Biochemist: The target is an anti-anti-sigma factor from Ilumatobacter, possibly just one domain of it, and the binder is a nanobody.

Target sequence: MSPLGRIRERGDGTTVVDLDGDADLGALPTLHQLLTRAVDRATNVVLVDLDGLTVLDDAALGLVIGAAAAARRRGVELRLVCTEPRRRERLADTRLDQIVPVDDRTTH

Starting nanobody: QVQLVESGGGLVQPRGSLRLSCAASGFTSSILLVSWYRQAPGKEREMVSTIVFVDGFTNYSDSVKGRFTISRDNAKNTVYLHMNSLKPEDTAVYYCNAFAAGGSPWGQGTQVTVSS

Predicted complex (target, then binder):
Amino acid sequence: MSPLGRIRERGDGTTVVDLDGDADLGALPTLHQLLTRAVDRATNVVLVDLDGLTVLDDAALGLVIGAAAAARRRGVELRLVCTEPRRRERLADTRLDQIVPVDDRTTH
Amino acid sequence: QVQLVESGGGLVQPRGSLRLSCAASGFTSSILLVSWYRQAPGKEREMVSTIVFVDGFTNYSDSVKGRFTISRDNAKNTVYLHMNSLKPEDTAVYYCNAFAAGGSPWGQGTQVTVSS
């Protein structure tokens, strides 16, 4: 079974989490591990790419909030990539975009 | 499953101070963050401040930075907005909103009026 996603490094101190599939209740332990590892490895920025996800529920967004807090403790910035307009609207509705910057893929 | 009640609004002189309260009840352990918003007549609702529960991180709109402080009292399940150096343009209905398991409830709002 494929993992929920993977971690890759860019040469500029950015750690990228490429997510794929369903970030639902069953995937929460895997998502937590990916985010924790990415925050621990990053030297500058953690970029969490949401565009590969089909499902992203509120519990998964809670883990993103926790990861953003962990990144702040390390002096690392956590950012999201989200190009899908309905998901961008949902991030605004939950206020997550007030505490985690949301990027367009054009600069990714 | 989370209910929010704002209080503490009123009429205040310019350069005055006021403390708003957002009291939470219900499944309060599920709250991840609380935000204050405000809406003046004929204007869109705008963000004022946010506090993240897990680590206490706070954010403020540029219009209130240095004048407003958001804080939390865990024992009372209450988030405060301390407003100092108030201006007529701060006149609005102030709302709190929570992001919590099962939804993002709003309070009923509390009116703040700064006399001109």
């Amino acid at each position: 079974m494929s993992p929920l996603g993977r971690i890759r490094e860019r040469g500029d101190g950015t750690t990228v989490v490429d997510l794929d599939g369903d970030a639902d209740l069953g995937a929460l332990p895997t998502l937590h591990q990916l985010l924790t590892r990415a925050v621990d490895r990053a030297t500058n920025v953690v970029l969490v790419d949401l565009d590969g996800l089909t499902v992203l529920d509120d519990a998964a967004l809670g883990l993103v909030i926790g990861a953003a807090a962990a990144a702040r403790r390390r002096g690392v910035e956590l950012r999201l990539v989200c190009t899908e307009p309905r998901r961008r609207e949902r991030l605004a509705d939950t206020r997550l975009d007030q505490i985690v910057p949301v990027d367009d893929r054009t600069t990714h | 499953q989370v209910q929010l009640v704002e209080s503490g609004g009123g009429l205040v002189q310019p350069r005055g101070s006021l403390r708003l309260s957002c009291a939470a009840s219900g499944f309060t352990s599920s709250i991840l963050l609380v935000s204050w918003y405000r809406q003046a007549p004929g204007k869109e609702r705008e963000m004022v401040s946010t506090i993240v529960f897990v680590d206490g991180f706070t954010n403020y709109s540029d219009s209130v930075k240095g004048r407003f402080t958001i804080s939390r009292d865990n024992a009372k399940n209450t988030v405060y907005l301390h407003m100092n150096s108030l201006k007529p343009e701060d006149t609005a209905v102030y709302y709190c909103n929570a992001f919590a398991a099962g939804g993002s409830p709003w309070g009923q709002g509390t009116q703040v009026t700064v006399s001109s």

Where is the site?

Structural biologist: It is mostly helical, comprising target residues D58, A59, L61, G62, I65, A69, R72, D93, T94, L96, Q98 and I99, plus R95 in a loop. Nanobody numbering is sequential along the chain. All structures and binding effects here are model predictions, not experimental findings.

Biochemist: The first design combines the nanobody mutations T50→M, D55→Y and F57→D in CDR2 with F99→Y in CDR3. How does it fare?

Structural biologist: It is a far poorer predicted binder than the start, which remains the incumbent, our best so far. Originally, T50 grazes target Q98 and I99, D55 forms a salt bridge with target R72, and both phenylalanines pack against the target. The variant has no reliable pose, and no single mutation can be blamed.

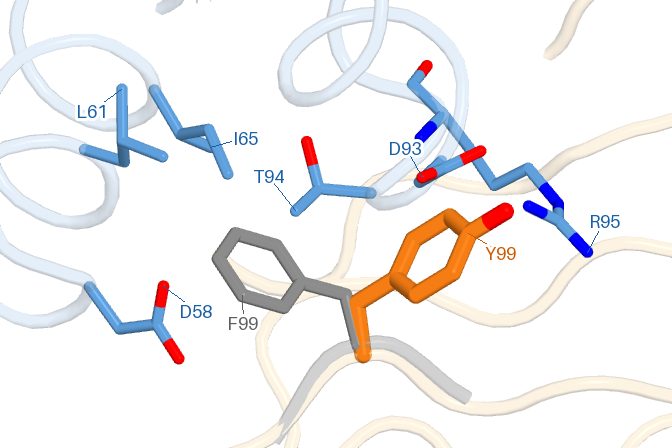
F99→Y laid onto the earlier pose near target L61, I65 and T94, with the old side chain gray, the new one orange and target residues blue. Throughout, dashed lines are the polar contacts of just the one model drawn; only those that persist from model to model count as bonds in the text.

Biochemist: What about F57→W alone?

Structural biologist: The calculation disfavors it. The nanobody's F57 lies against target R72 and I99. Tryptophan is also aromatic but may be too bulky there, though its placement is uncertain.

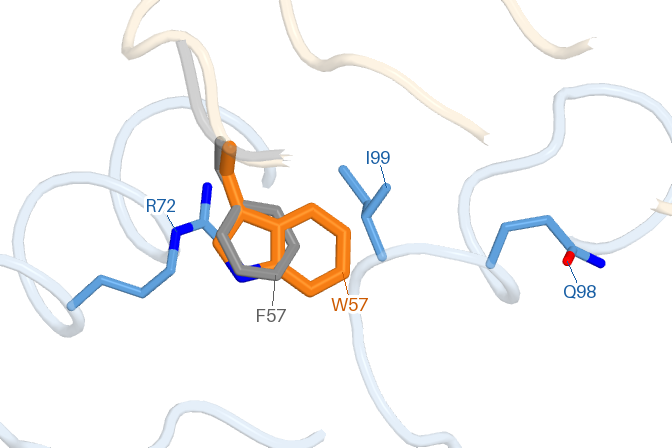
F57→W with target R72, Q98 and I99.

Biochemist: And F99→Q?

Structural biologist: That is expected to be a weaker binder. F99 packs against target D58, L61, I65 and T94. No dependable pose emerges with glutamine, whose polar amide presumably suits the leucine and isoleucine less than a ring does.

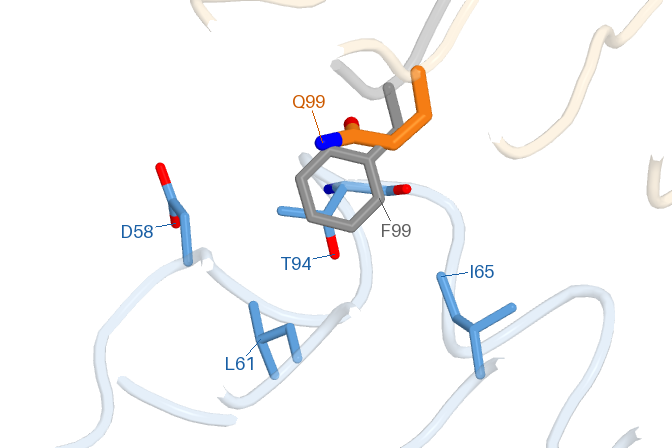
F99→Q with target D58, L61, I65 and T94.

Biochemist: What does F57→E do?

Structural biologist: It is strongly disfavored by the calculation. Glutamate could in principle pair with target R72, but the complex is not modelled convincingly. I infer that charge cannot replace a flat ring covering both that arginine and target I99.

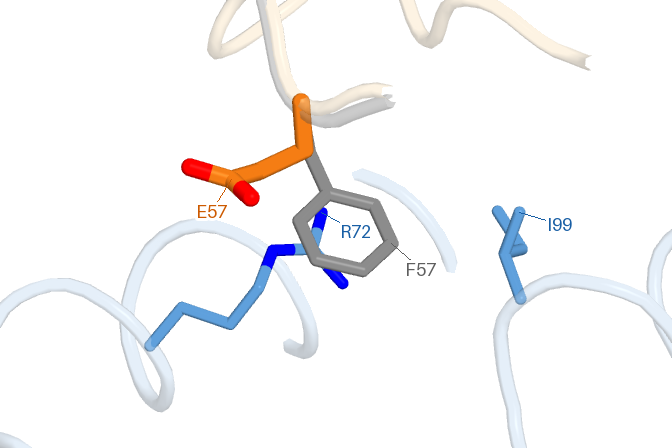
F57→E laid onto the earlier pose beside target R72 and I99.

Biochemist: Next come L33→I in CDR1, V52→I and V54→L in CDR2, and N97→D in CDR3.

Structural biologist: Together they give a poorer predicted binder. In the incumbent, L33 and V52 rest on target I99, V54 brushes target A69, and N97 just reaches target R95. Without a trustworthy new pose, I cannot separate the reshaped hydrophobic side chains from the added charge.

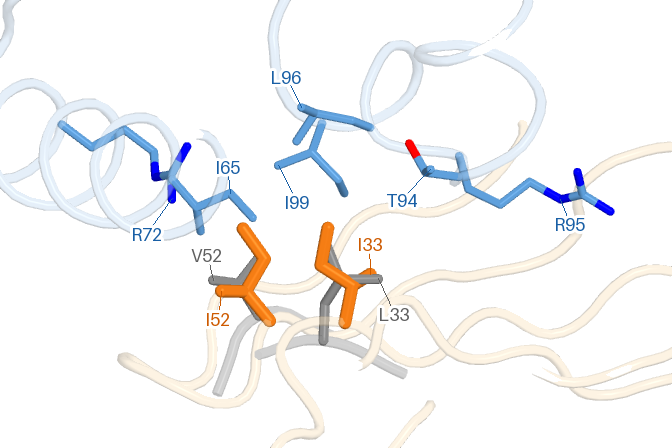
L33→I and V52→I with target I65, R72, R95 and I99.

Biochemist: How about D55→A?

Structural biologist: Expect a much weaker binder. D55 sits against target A69 while pairing with target R72. Alanine cannot make that salt bridge, which probably explains the loss, although the variant's pose is unresolved.

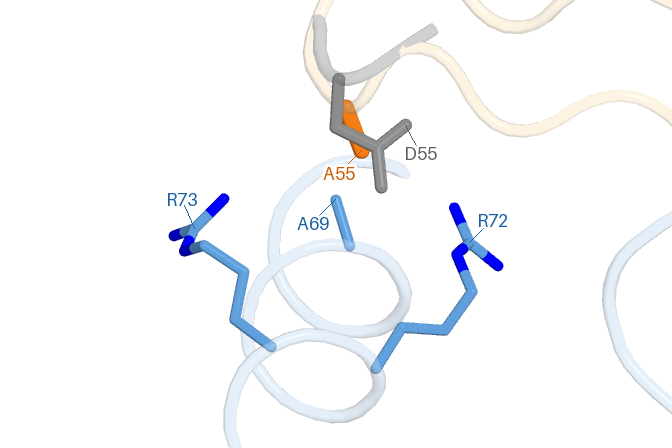
D55→A laid onto the earlier pose near target A69, R72 and R73.

Biochemist: And S35→D, in CDR1?

Structural biologist: This design is disfavored. S35 only skims target R95, and aspartate yields no credible pose. Despite the opposite charges, a carboxylate may be too large or too costly to strip of water here.

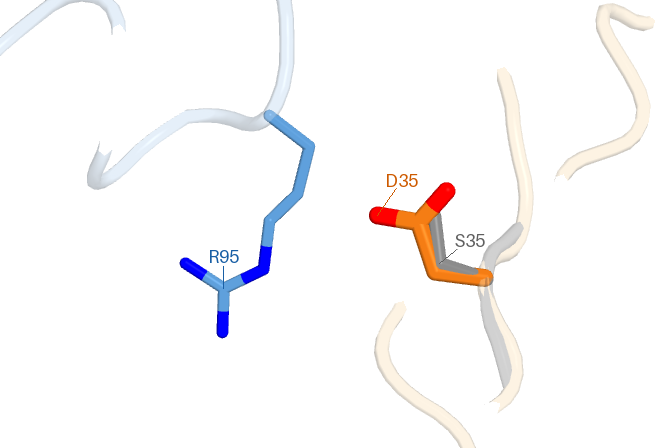
S35→D laid onto the earlier pose beside target R95.

Biochemist: What happens with L33→S?

Structural biologist: Predicted binding is about unchanged, so the start stays the incumbent. Leucine packs against target I99, whereas serine scarcely reaches it. That particular contact appears dispensable.

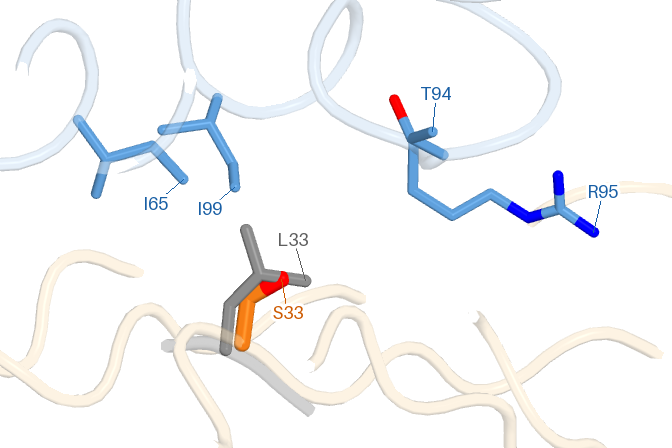
L33→S with target I65, T94, R95 and I99.

Biochemist: And L32→Y, next door?

Structural biologist: It is a better predicted binder and becomes the incumbent. Leucine packs on target I65; tyrosine keeps that contact and extends to target G62. Glycine leaves a helix surface exposed, and covering it with a ring plausibly helps.

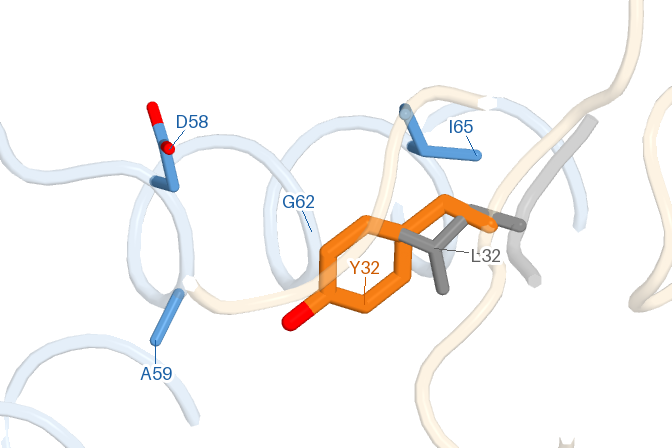
L32→Y with target D58, A59, G62 and I65.

Biochemist: On that background, what of D55→A, F57→W, N97→L and F99→T?

Structural biologist: The calculation heavily disfavors them, and Y32's design stays the incumbent. N97 has no stable target contact beforehand, but the other mutations remove the salt bridge to target R72 and replace both interface phenylalanines. No reliable pose results. D55→A and F57→W are each disfavored alone, so the effects of the other two remain unclear.

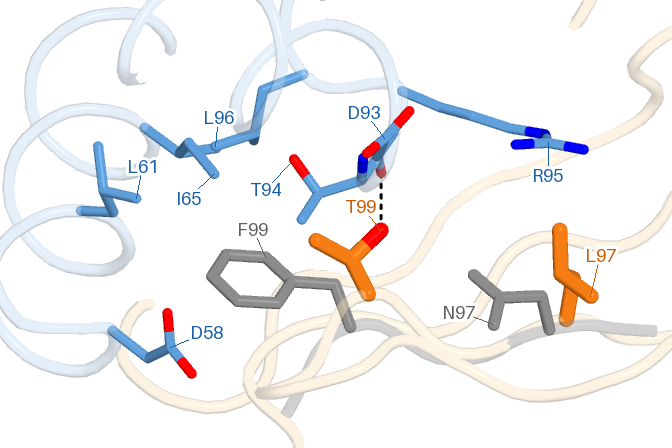
F99→T and N97→L with target L61, I65, T94 and R95.

Biochemist: How does D55→G compare?

Structural biologist: It is a much poorer predicted binder, with no settled pose. Glycine gives up the side chain that meets target A69 and R72, and may loosen the loop. Alanine fares similarly, so the missing carboxylate is the likelier common cause.

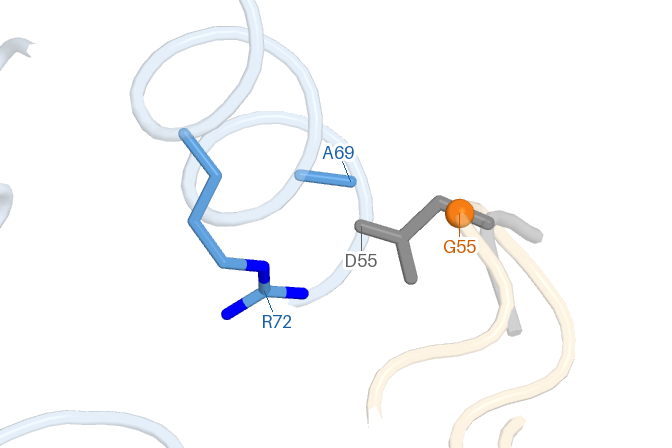
D55→G laid onto the earlier pose near target A69 and R72.

Biochemist: And N59→S, in CDR2?

Structural biologist: The calculation finds little difference, and the incumbent stands. N59 hydrogen-bonds to target Q98, including its backbone, while the shorter serine makes only glancing contact. Those bonds seem to add little net benefit, perhaps because water can substitute.

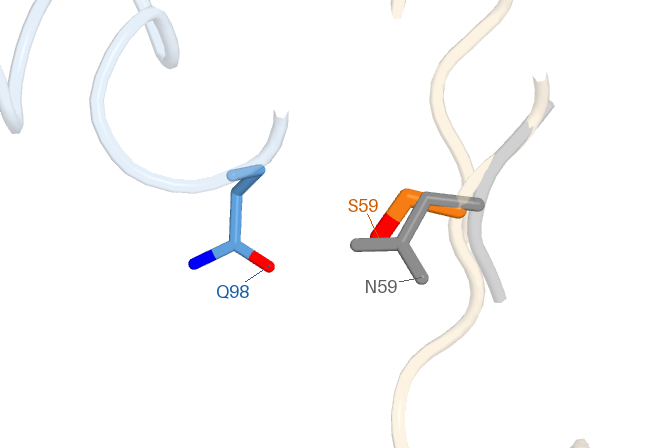
N59→S beside target Q98.

Biochemist: Now take Y32→M, V34→I, N59→S and A100→V together.

Structural biologist: This is expected to be a much stronger binder, and all four mutations carry forward in the new incumbent. M32 retains the packing on target I65 but not G62, so covering that glycine is evidently optional. Position 34 has no lasting target contact before or after, and V100, like the alanine, only grazes target D58. This time S59 keeps the hydrogen bonds to target Q98 and packs against it too.

Biochemist: Does anything shift elsewhere?

Structural biologist: The nanobody's S35 and the backbone of N97 gain hydrogen bonds to target R95, and the backbone of G102 gains one to target D58. The larger side chains may help seat the loops, but no single mutation can take the credit.

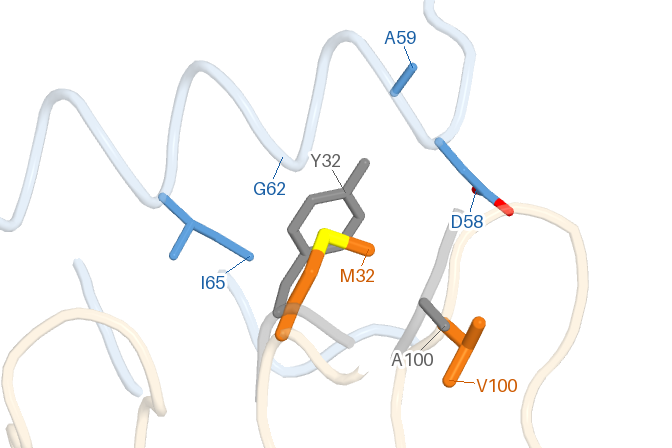
Y32→M and A100→V with target D58, A59, G62 and I65.

Biochemist: What about S35→D, D55→S, F57→E and S59→I on top of that?

Structural biologist: The combination is a far poorer predicted binder and is dropped. It replaces the serines that hydrogen-bond to target R95 and Q98, the aspartate paired with target R72, and the ring on target I99. The pose becomes unreliable. That fits the earlier single mutations at 35, 55 and 57, but leaves S59→I unjudged.

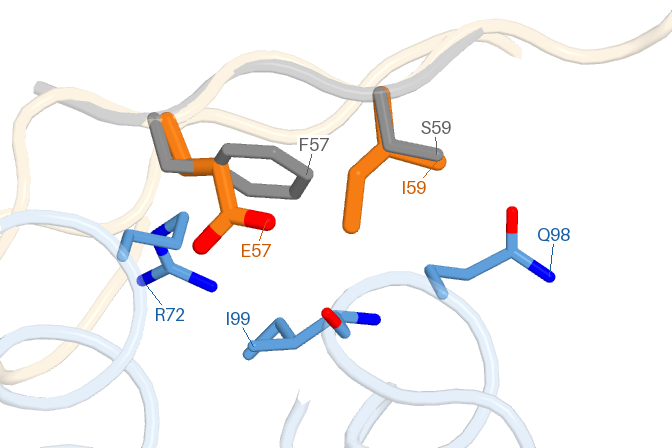
F57→E and S59→I laid onto the earlier pose near target R72, Q98 and I99.

Biochemist: And G56→D, in CDR2?

Structural biologist: The calculation favors it, making it the incumbent. Neither glycine nor aspartate touches the target consistently, and the nanobody's Y37 loses a hydrogen bond to target R95, so the contacts do not explain the gain. An effect on loop shape or longer-range electrostatics is conceivable.

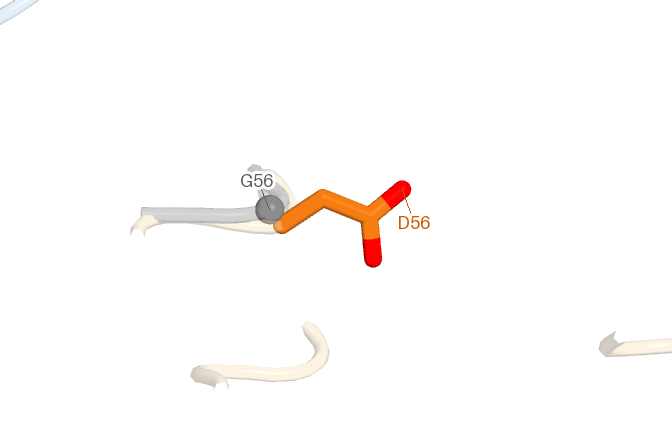
G56→D, with no target residue close enough to be drawn.

Biochemist: What does F57→V do there?

Structural biologist: It is expected to be a far weaker binder, so F57 stays. Valine is hydrophobic but probably too short to span target R72 and I99, and it gives no convincing pose. With tryptophan and glutamate also disfavored, both size and chemistry seem to matter.

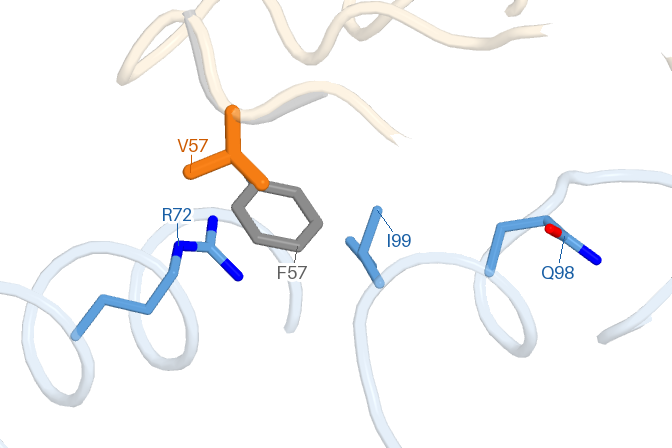
F57→V laid onto the earlier pose near target R72, Q98 and I99.

Biochemist: Which design is best overall?

Structural biologist: The one carrying L32→M, V34→I, G56→D, N59→S and A100→V. It is a far better predicted binder than the start, and its interface is modelled with confidence.

Final nanobody: QVQLVESGGGLVQPRGSLRLSCAASGFTSSIMLISWYRQAPGKEREMVSTIVFVDDFTSYSDSVKGRFTISRDNAKNTVYLHMNSLKPEDTAVYYCNAFVAGGSPWGQGTQVTVSS

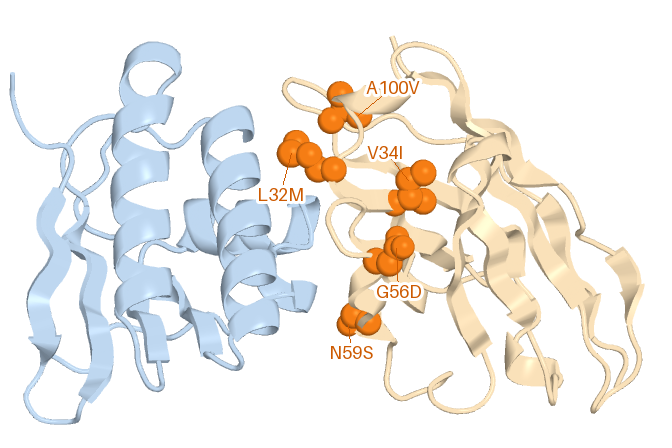
The whole final complex, with the target pale blue, the nanobody pale orange and side chains that differ from the start as orange spheres.

Biochemist: So what does this target want from a binder?

Structural biologist: The predictions favor aspartate at nanobody position 55 to pair with target R72, phenylalanine at 57 across target R72 and I99, and phenylalanine at 99 against target D58, L61, I65 and T94. They also favor a sizeable, largely hydrophobic side chain at 32 on target I65. In the best design, neutral polar S35 and N97 hydrogen-bond to target R95, and S59 to target Q98. It also carries I34, D56 and V100, whose roles may be indirect. Positions 33 and 59 tolerate serine.

The predictions argue against removing the carboxylate at 55, making 57 larger, smaller or charged, or trading the ring at 99 for glutamine. Nor is a nearby target arginine reason enough to add an acid: the calculation disfavors one at both 35 and 57.